Binder replacements against the UPF0102 protein HLUCCA11_16010

The target is the UPF0102 protein HLUCCA11_16010 from Cyanophyceae, or possibly one domain of it. Its site combines an exposed strand edge, a neighbouring helix and a small patch of leucines.

Target sequence: MAASPPPDFSPPPDFSPSDSSPLLPAQELGALGEQLVAQWLIQKNCKIVQRQWHSRFGEIDLIVRGWSGQGALRCEMLAFVEVKTRSQGNWDADGLLAVTRSKQNKLRTTARYFLVRHPHLSQLPCRFDIALVRCENSRPLNQLSLQLPNCQKYLSLQTYLRNAF

Starting minibinder, 87 residues: MKLKEAREILEVLAKRLRENGIEAEVEGEPNYDGDGERYLRLRVRTDDKEKFDRIANEVLKEYPDATHELEVVKEGEFTVELYVEND

Predicted starting complex, target first:
Amino acid sequence: MAASPPPDFSPPPDFSPSDSSPLLPAQELGALGEQLVAQWLIQKNCKIVQRQWHSRFGEIDLIVRGWSGQGALRCEMLAFVEVKTRSQGNWDADGLLAVTRSKQNKLRTTARYFLVRHPHLSQLPCRFDIALVRCENSRPLNQLSLQLPNCQKYLSLQTYLRNAF
Amino acid sequence: MKLKEAREILEVLAKRLRENGIEAEVEGEPNYDGDGERYLRLRVRTDDKEKFDRIANEVLKEYPDATHELEVVKEGEFTVELYVEND
């Protein structure tokens, strides 16, 4: 029976795109979608409080401080944002129905736990937002976009739904 | 985008919504947000959230060059907003 060969400690080859470069896993695609949405929210003068907040009750993709209303009627609020990143040909429901009732309830429970752990934020009005990120083969000219590593695909924000549930 | 373009998009959506029995009106003048950025707003009233959602998605996916901002104002009341260049 053959013994395992020793590890190869040779330096890696040149960083050519023709290497057997990775297919982008779904986890990495989702993280890039969240990065895009975070950048978009910063352009909207929101402050990112937390990314990828995990608890035993679930996780929340982005937690941001933003504003509701305009002018003298603006008020600061805390938005819990669910980011849905689609590859081409995604068949999930869009818009207001993109997040199931079961997921909505999990997000509400997770958000309540976040507030218990962050009492300085618990007095802010809260809302739940949905961000729909699309992936396309051409760079949009009039939108914030993020090119995927090692390919000619671009993420952009299709829809942002405030107070979705 | 230009104001004229945004109005054309929202009027297409408003027309489709009205053809399906949903109250919809594109506001005549643009609004300004708290940072001075200009946008055009469509107001929608309906008890049929699923029909609104389906129609909005069908229409708006044909205009992928802009982010579509939607809001649930309260039960039965929604907005669709498109940001436009200043004059």

Nothing here rests on measurement: every structure and every effect on binding is a prediction.

In the starting model, the binder's fourth strand, from His68 to Val72, pairs with target Gln158, Tyr160 and Arg162. Its second helix lies against target Leu96 and Leu97, and binder Thr67 rests on target Trp40. Each candidate carries one or two replacements and is compared with the parent sequence, meaning the best design so far.

1. How does binder His68 to Glu affect the favourability of binding? It is predicted to fall sharply. His68, on the fourth strand, pairs its backbone with target Gln158 and Tyr160, and its side chain hydrogen bonds to the Gln158 backbone. The candidate cannot be placed reliably on the target, so the cause is uncertain, but a negative charge may sit badly near the strand's carbonyl oxygens. His68 stays.

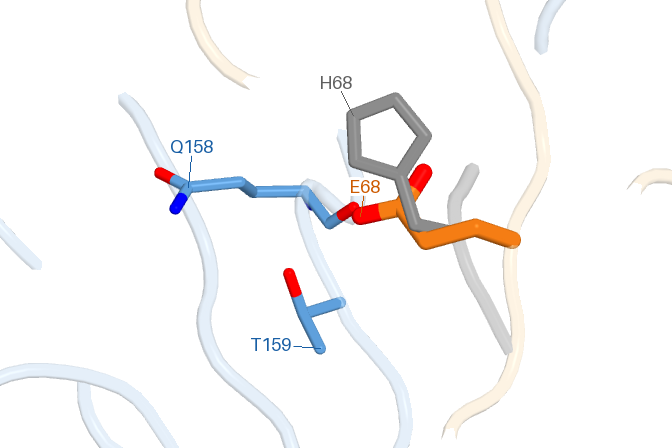
Binder His68 to Glu laid onto the parent's pose, with the old side chain gray, the new one orange, and target Gln158 and Thr159 blue. Each close-up shows one of several predicted models, with close polar atoms joined by dashes; some don't hold up in repeat predictions, and the text doesn't count them.

2. Where does binder Asp35 to Asn land relative to the parent sequence? Above it, in predicted binding. Asp35, in a loop, hydrogen bonds to target Asn45, while the new amide keeps that bond and also nestles against the same residue. A neutral group that both donates and accepts hydrogen bonds may suit this partner better. Although the binder's second helix loses some contact with target Gly95 and Leu96, this candidate becomes the parent sequence.

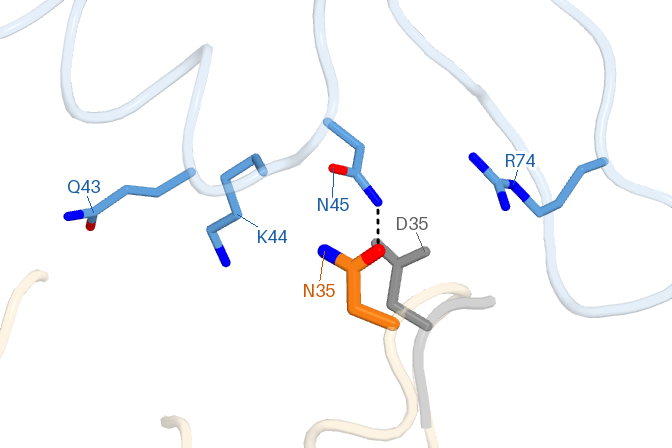
Binder Asp35 to Asn, with target Gln43, Lys44, Asn45 and Arg74.

3. Do binder Asn57 to Pro and Val72 to Pro together weaken or strengthen the grip on the target? They greatly weaken the predicted grip, leaving no dependable bound arrangement. In the parent, Asn57 on the second helix touches target Asp92 and Ala93, while the backbone of binder Val72 bonds to target Arg162 and Asn163. Proline lacks a backbone amide hydrogen and can disturb either helix or strand, so this pair alone cannot assign blame. Neither is kept.

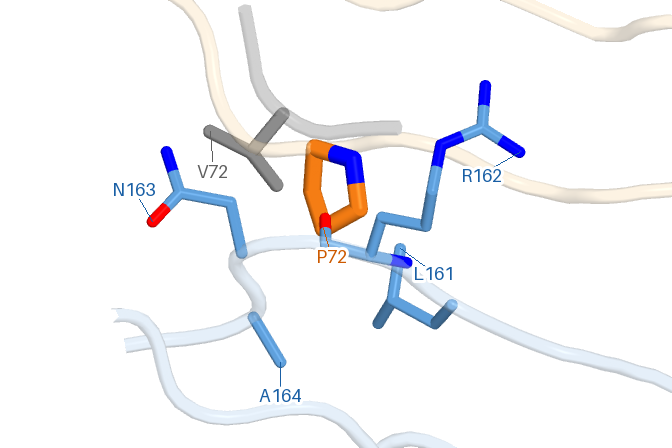
Binder Val72 to Pro laid onto the parent's pose, with target Leu161, Arg162, Asn163 and Ala164.

4. How does binder Val72 to Tyr look for binding? Poor; predicted binding deteriorates. Tyrosine preserves valine's backbone bonds and its contacts with target Asn163 and Ala164, and it also reaches target Leu161. These contacts do not explain the decline, though the large ring may be awkward to accommodate at this end of the pairing. Val72 stays.

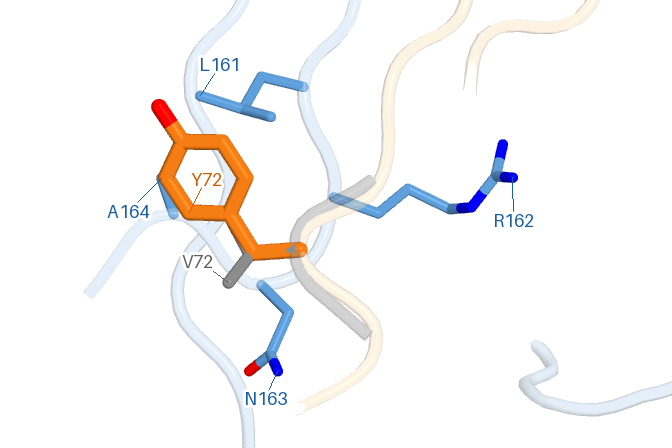
Binder Val72 to Tyr, with target Leu161, Arg162, Asn163 and Ala164.

5. After Tyr39 to Phe, does the binder attach better than before? No, it is expected to attach about as before. On the binder's third strand, either ring only grazes target Gln70, which suggests that the hydroxyl contributes little here. The parent sequence stands.

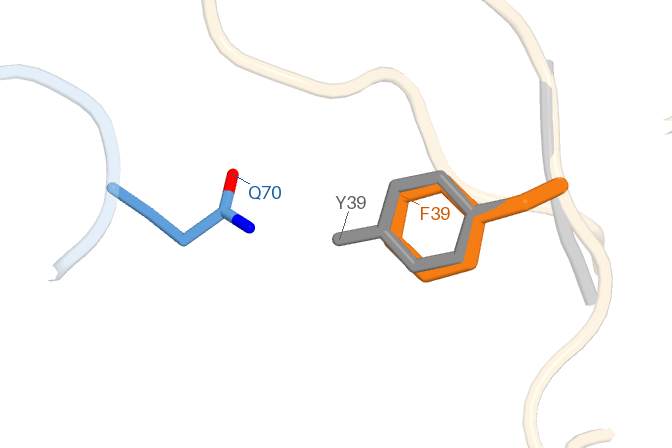
Binder Tyr39 to Phe, with target Gln70.

6. What does binder Thr67 to Lys do to the favourability of binding? It drops steeply in the prediction. Thr67, in the loop before the fourth strand, fits against target Trp40 and Leu157 and hydrogen bonds to target Gln143 and the Leu157 backbone. No trustworthy complex emerges with lysine. A long, charged side chain probably cannot reproduce threonine's compact mix of packing and hydrogen bonding, and Thr67 is retained.

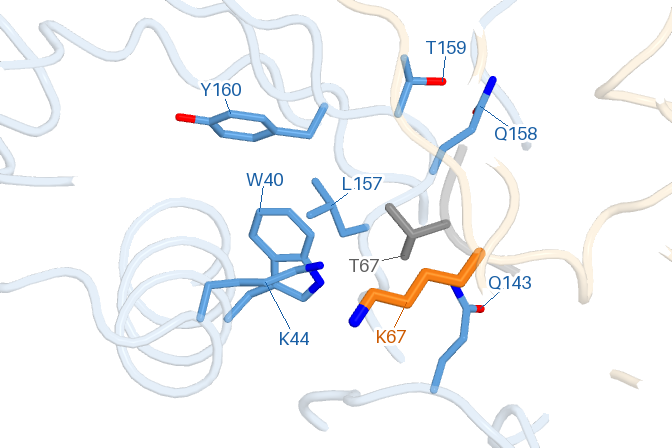
Binder Thr67 to Lys laid onto the parent's pose, with target residues including Trp40, Gln143 and Leu157.

7. Where does binder Asn57 to Pro, on its own, stand against the parent sequence? On par, as computed. This helix position trades contact with target Asp92 and Ala93 for target Leu96, and the binder's fourth strand gains contacts with target Gln158 and Thr159. The tolerance points to Val72 to Pro as the likely trouble in candidate 3, presumably through broken strand pairing. Asn57 stays.

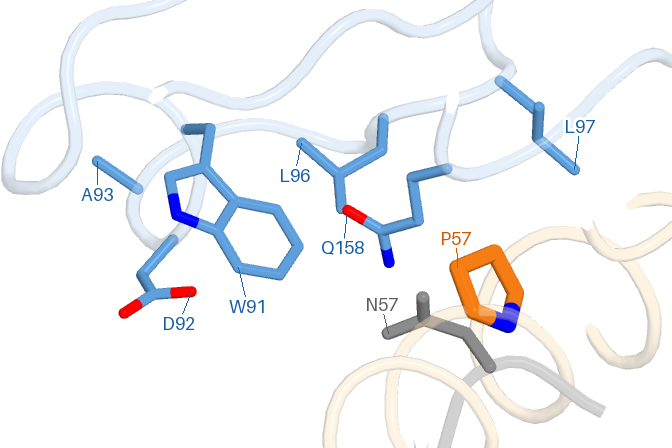
Binder Asn57 to Pro, with target residues including Asp92, Ala93 and Leu96.

8. Do binder Asp53 to Leu and Lys61 to Ser loosen or tighten the hold on the target? They tighten the predicted hold. Both lie on the second helix. Asp53 touches target Leu96, whereas leucine meets both Leu96 and Leu97; binder position 61 only brushes target Asn90 either way. Binder Lys49 also gains a hydrogen bond to the backbone of target Ala164, and binder Arg54 gains a salt bridge to target Asp94 and contact with Leu97. Exchanging a charge for a hydrocarbon beside the target's leucines is the plausible cause, though neither replacement is tested alone. Both enter the parent sequence.

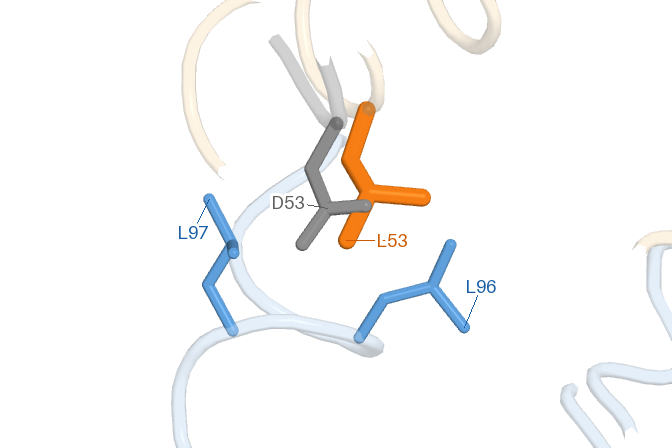
Binder Asp53 to Leu, with target Leu96 and Leu97.

9. How does binder Arg54 to Met look for binding? Unremarkable, with predicted binding about the same. From the second helix, arginine lies against target Ala93 and Leu97 and pairs with Asp94, while methionine keeps only the Ala93 contact. The salt bridge may be worth little, as is common where water competes for the charges. Arg54 remains.

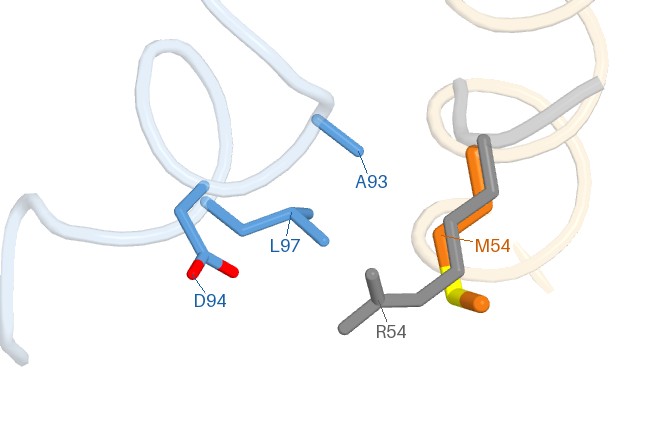
Binder Arg54 to Met, with target Ala93, Asp94 and Leu97.

10. Does the binder attach more firmly after Lys49 to Met? No, its modelled attachment is much as before. Lys49, on the second helix, donates a hydrogen bond to the backbone of target Ala164. Methionine cannot, and merely skims target Leu161 and Ala164, so that bond appears dispensable. The replacement is not carried forward.

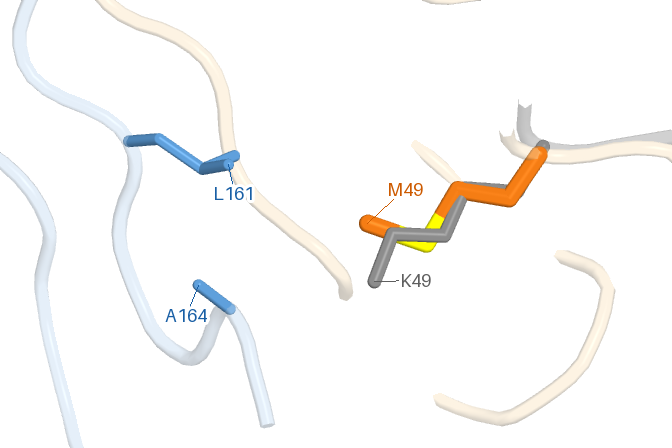
Binder Lys49 to Met, with target Leu161 and Ala164.

11. How is the favourability of binding affected by binder Glu50 to Arg with Asn57 to Leu? It is predicted to be essentially unaffected. Helix position 50 leans on target Leu97 with either charge. Binder Leu57 gives up asparagine's hydrogen bonds to the backbone of target Trp91 and Ala93 but adds contact with Leu96. Elsewhere, binder Leu53 loses target Leu97, and binder Arg54 loses its salt bridge. Gains and losses may cancel, and neither replacement is kept.

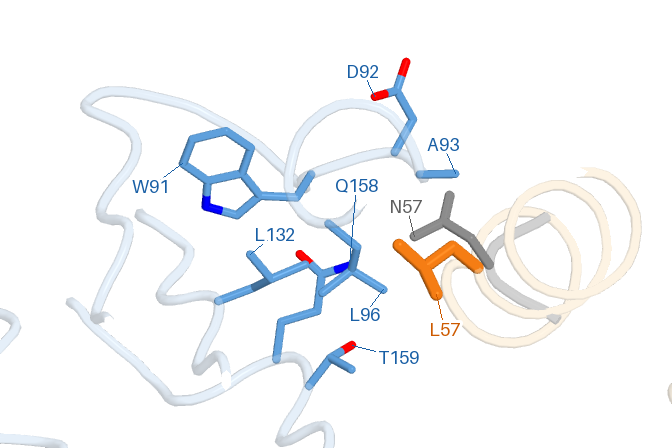
Binder Asn57 to Leu, with target residues including Trp91, Asp92, Ala93 and Leu96.

12. Where does binder Arg54 to Val land relative to the parent sequence? Level with it, by prediction. Like methionine, valine touches target Ala93 but lacks arginine's contacts with Asp94 and Leu97. This again suggests that the helix position needs neither length nor charge. The parent sequence is unchanged.

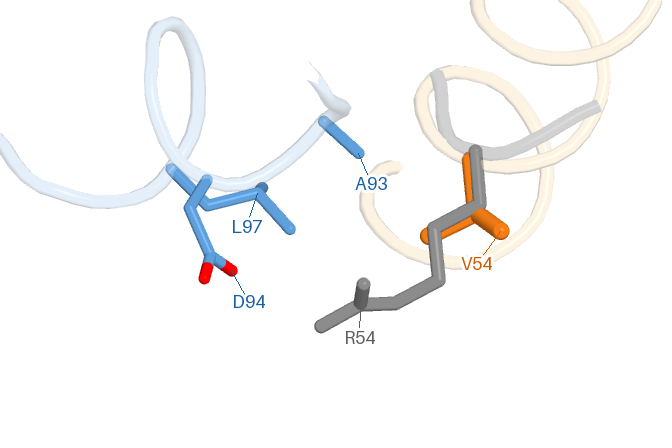
Binder Arg54 to Val, with target Ala93, Asp94 and Leu97.

13. Do binder Glu50 to Arg and Val72 to Ala weaken or strengthen the grip? Neither; the computed grip is essentially unchanged. Binder Arg50 still meets target Leu97, and alanine retains valine's backbone bonds and its contact with target Asn163. Binder Leu53 gains target Leu161, while binder Asn35 and Arg54 shed some contacts. Position 72 seems to work mainly through its backbone. Both replacements are set aside.

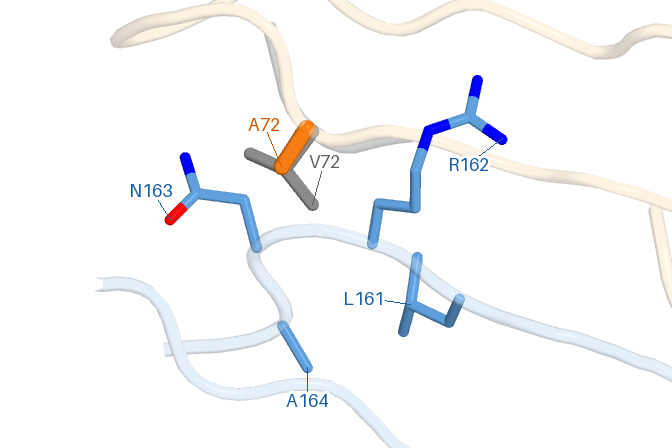
Binder Val72 to Ala, with target Leu161, Arg162, Asn163 and Ala164.

14. How do binder Asn57 to Ala and His68 to Phe look for binding? Neutral, with little predicted change. Alanine keeps only the contact with target Ala93, while phenylalanine preserves the pairing with target Gln158 and Tyr160. The binder's backbone gains bonds to target Asn90, Arg134 and Gln143, as some contacts with Trp40, Asp94 and Leu96 disappear. Histidine itself thus seems unnecessary, and glutamate's charge or lack of a ring may explain candidate 1. The parent sequence stands.

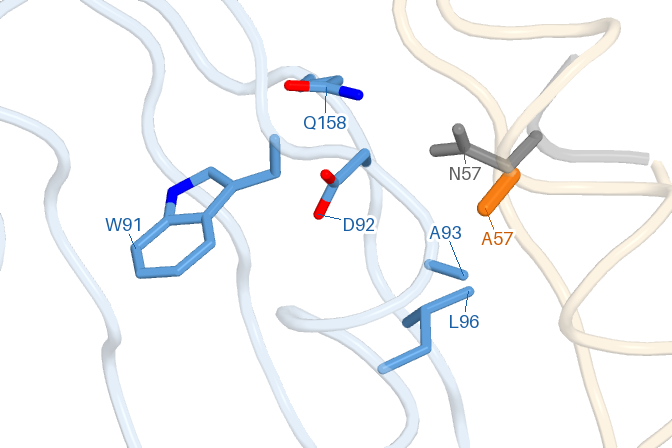
Binder Asn57 to Ala, with target residues including Trp91, Asp92 and Ala93.

15. After Tyr39 to Gln, does the binder hold the target better? No, about as well as before in the model. In this parent, Tyr39 touches and hydrogen bonds to target Gln70, which glutamine scarcely reaches. The binder loop at Gly34 and Asn35 picks up target Trp67, Gly69 and Arg74, while binder Asn57 loses its hydrogen bonds to the target. These shifts may offset one another, and Tyr39 stays.

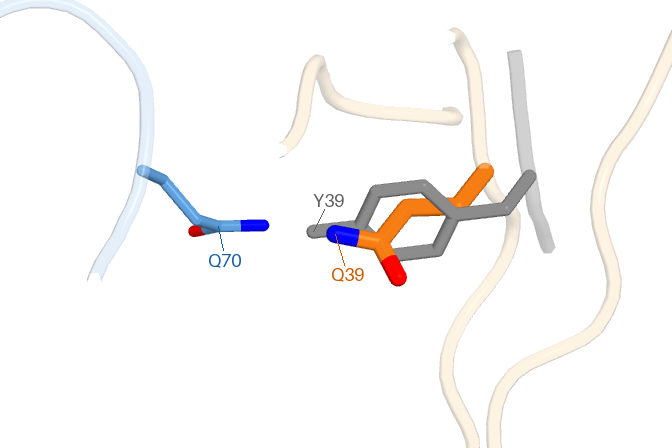
Binder Tyr39 to Gln, with target Gln70.

16. What happens to the favourability of binding with binder Asn57 to Leu and Glu71 to Gln? It is expected to hold steady. Leucine again exchanges hydrogen bonds for contact with target Leu96, and binder Leu53 again loses target Leu97. On the fourth strand, Gln71 replaces a salt bridge to target Arg162 with a hydrogen bond. That may suffice because binder Glu69 and Glu81 also pair with this arginine. Neither replacement is adopted.

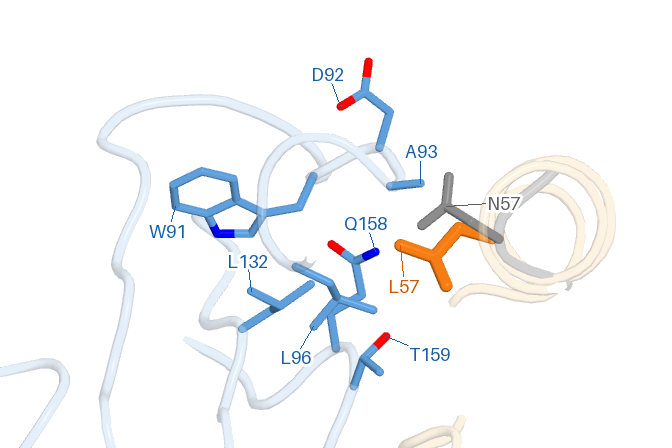
Binder Asn57 to Leu, with target residues including Trp91, Asp92, Ala93 and Leu96.

17. Where does binder Glu50 to Phe rank against the parent sequence? About equal in predicted binding. The ring rests on target Leu97, as glutamate does, and binder Arg54 loses its salt bridge to target Asp94. With acidic, basic and aromatic side chains all accommodated, this helix position appears undemanding. Glu50 stays.

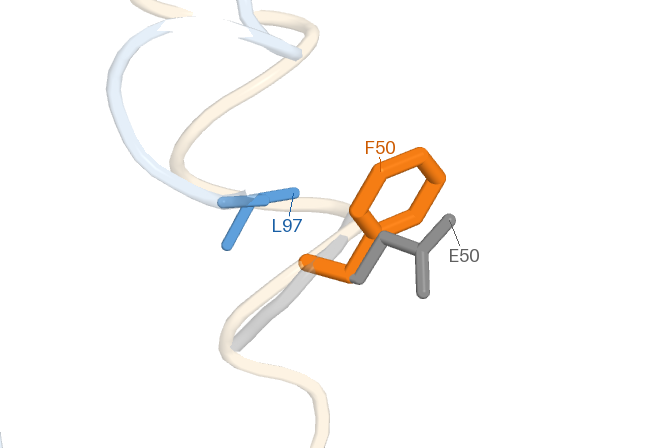
Binder Glu50 to Phe, with target Leu97.

The best design overall is candidate 8, which carries Asp35 to Asn, Asp53 to Leu and Lys61 to Ser. It is predicted to bind far better than the starting design, and its interface is modelled with confidence.

Final sequence: MKLKEAREILEVLAKRLRENGIEAEVEGEPNYDGNGERYLRLRVRTDDKEKFLRIANEVLSEYPDATHELEVVKEGEFTVELYVEND

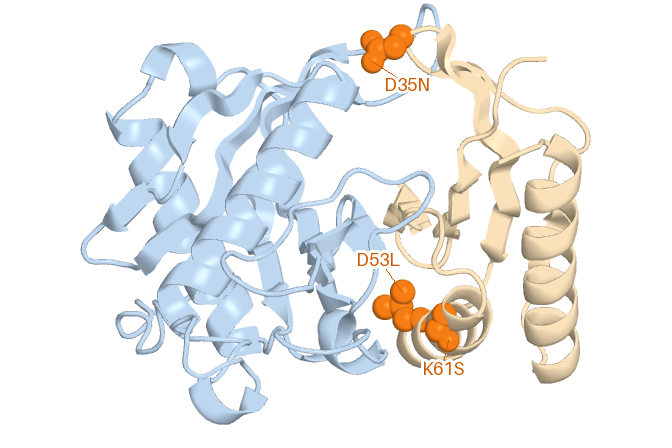
The whole final complex, with the target pale blue, the binder pale orange and the side chains that differ from the start as orange spheres.

The predictions favour a binder whose positions 68, 70 and 72 pair through the backbone with target Gln158, Tyr160 and Arg162. Binder position 68 accepts histidine or phenylalanine, and position 72 a small residue such as valine or alanine. Just before this strand, they favour a compact threonine at binder position 67, against target Trp40 and Leu157. Binder Leu70 covers target Leu161, and binder Glu69 and Glu81 balance the charge of target Arg162, although these three positions are never varied.

Away from the strand, the predictions favour a neutral amide at binder position 35, beside target Asn45. They probably also favour a hydrophobic side chain at binder position 53, against target Leu96 and Leu97, though leucine is only seen together with binder Ser61. Binder positions 39, 49, 50, 54, 57 and 71 can take the replacements tried without clear gain or loss. The binder residues to avoid, on these predictions, are lysine at 67, glutamate at 68, and tyrosine or, most likely, proline at 72.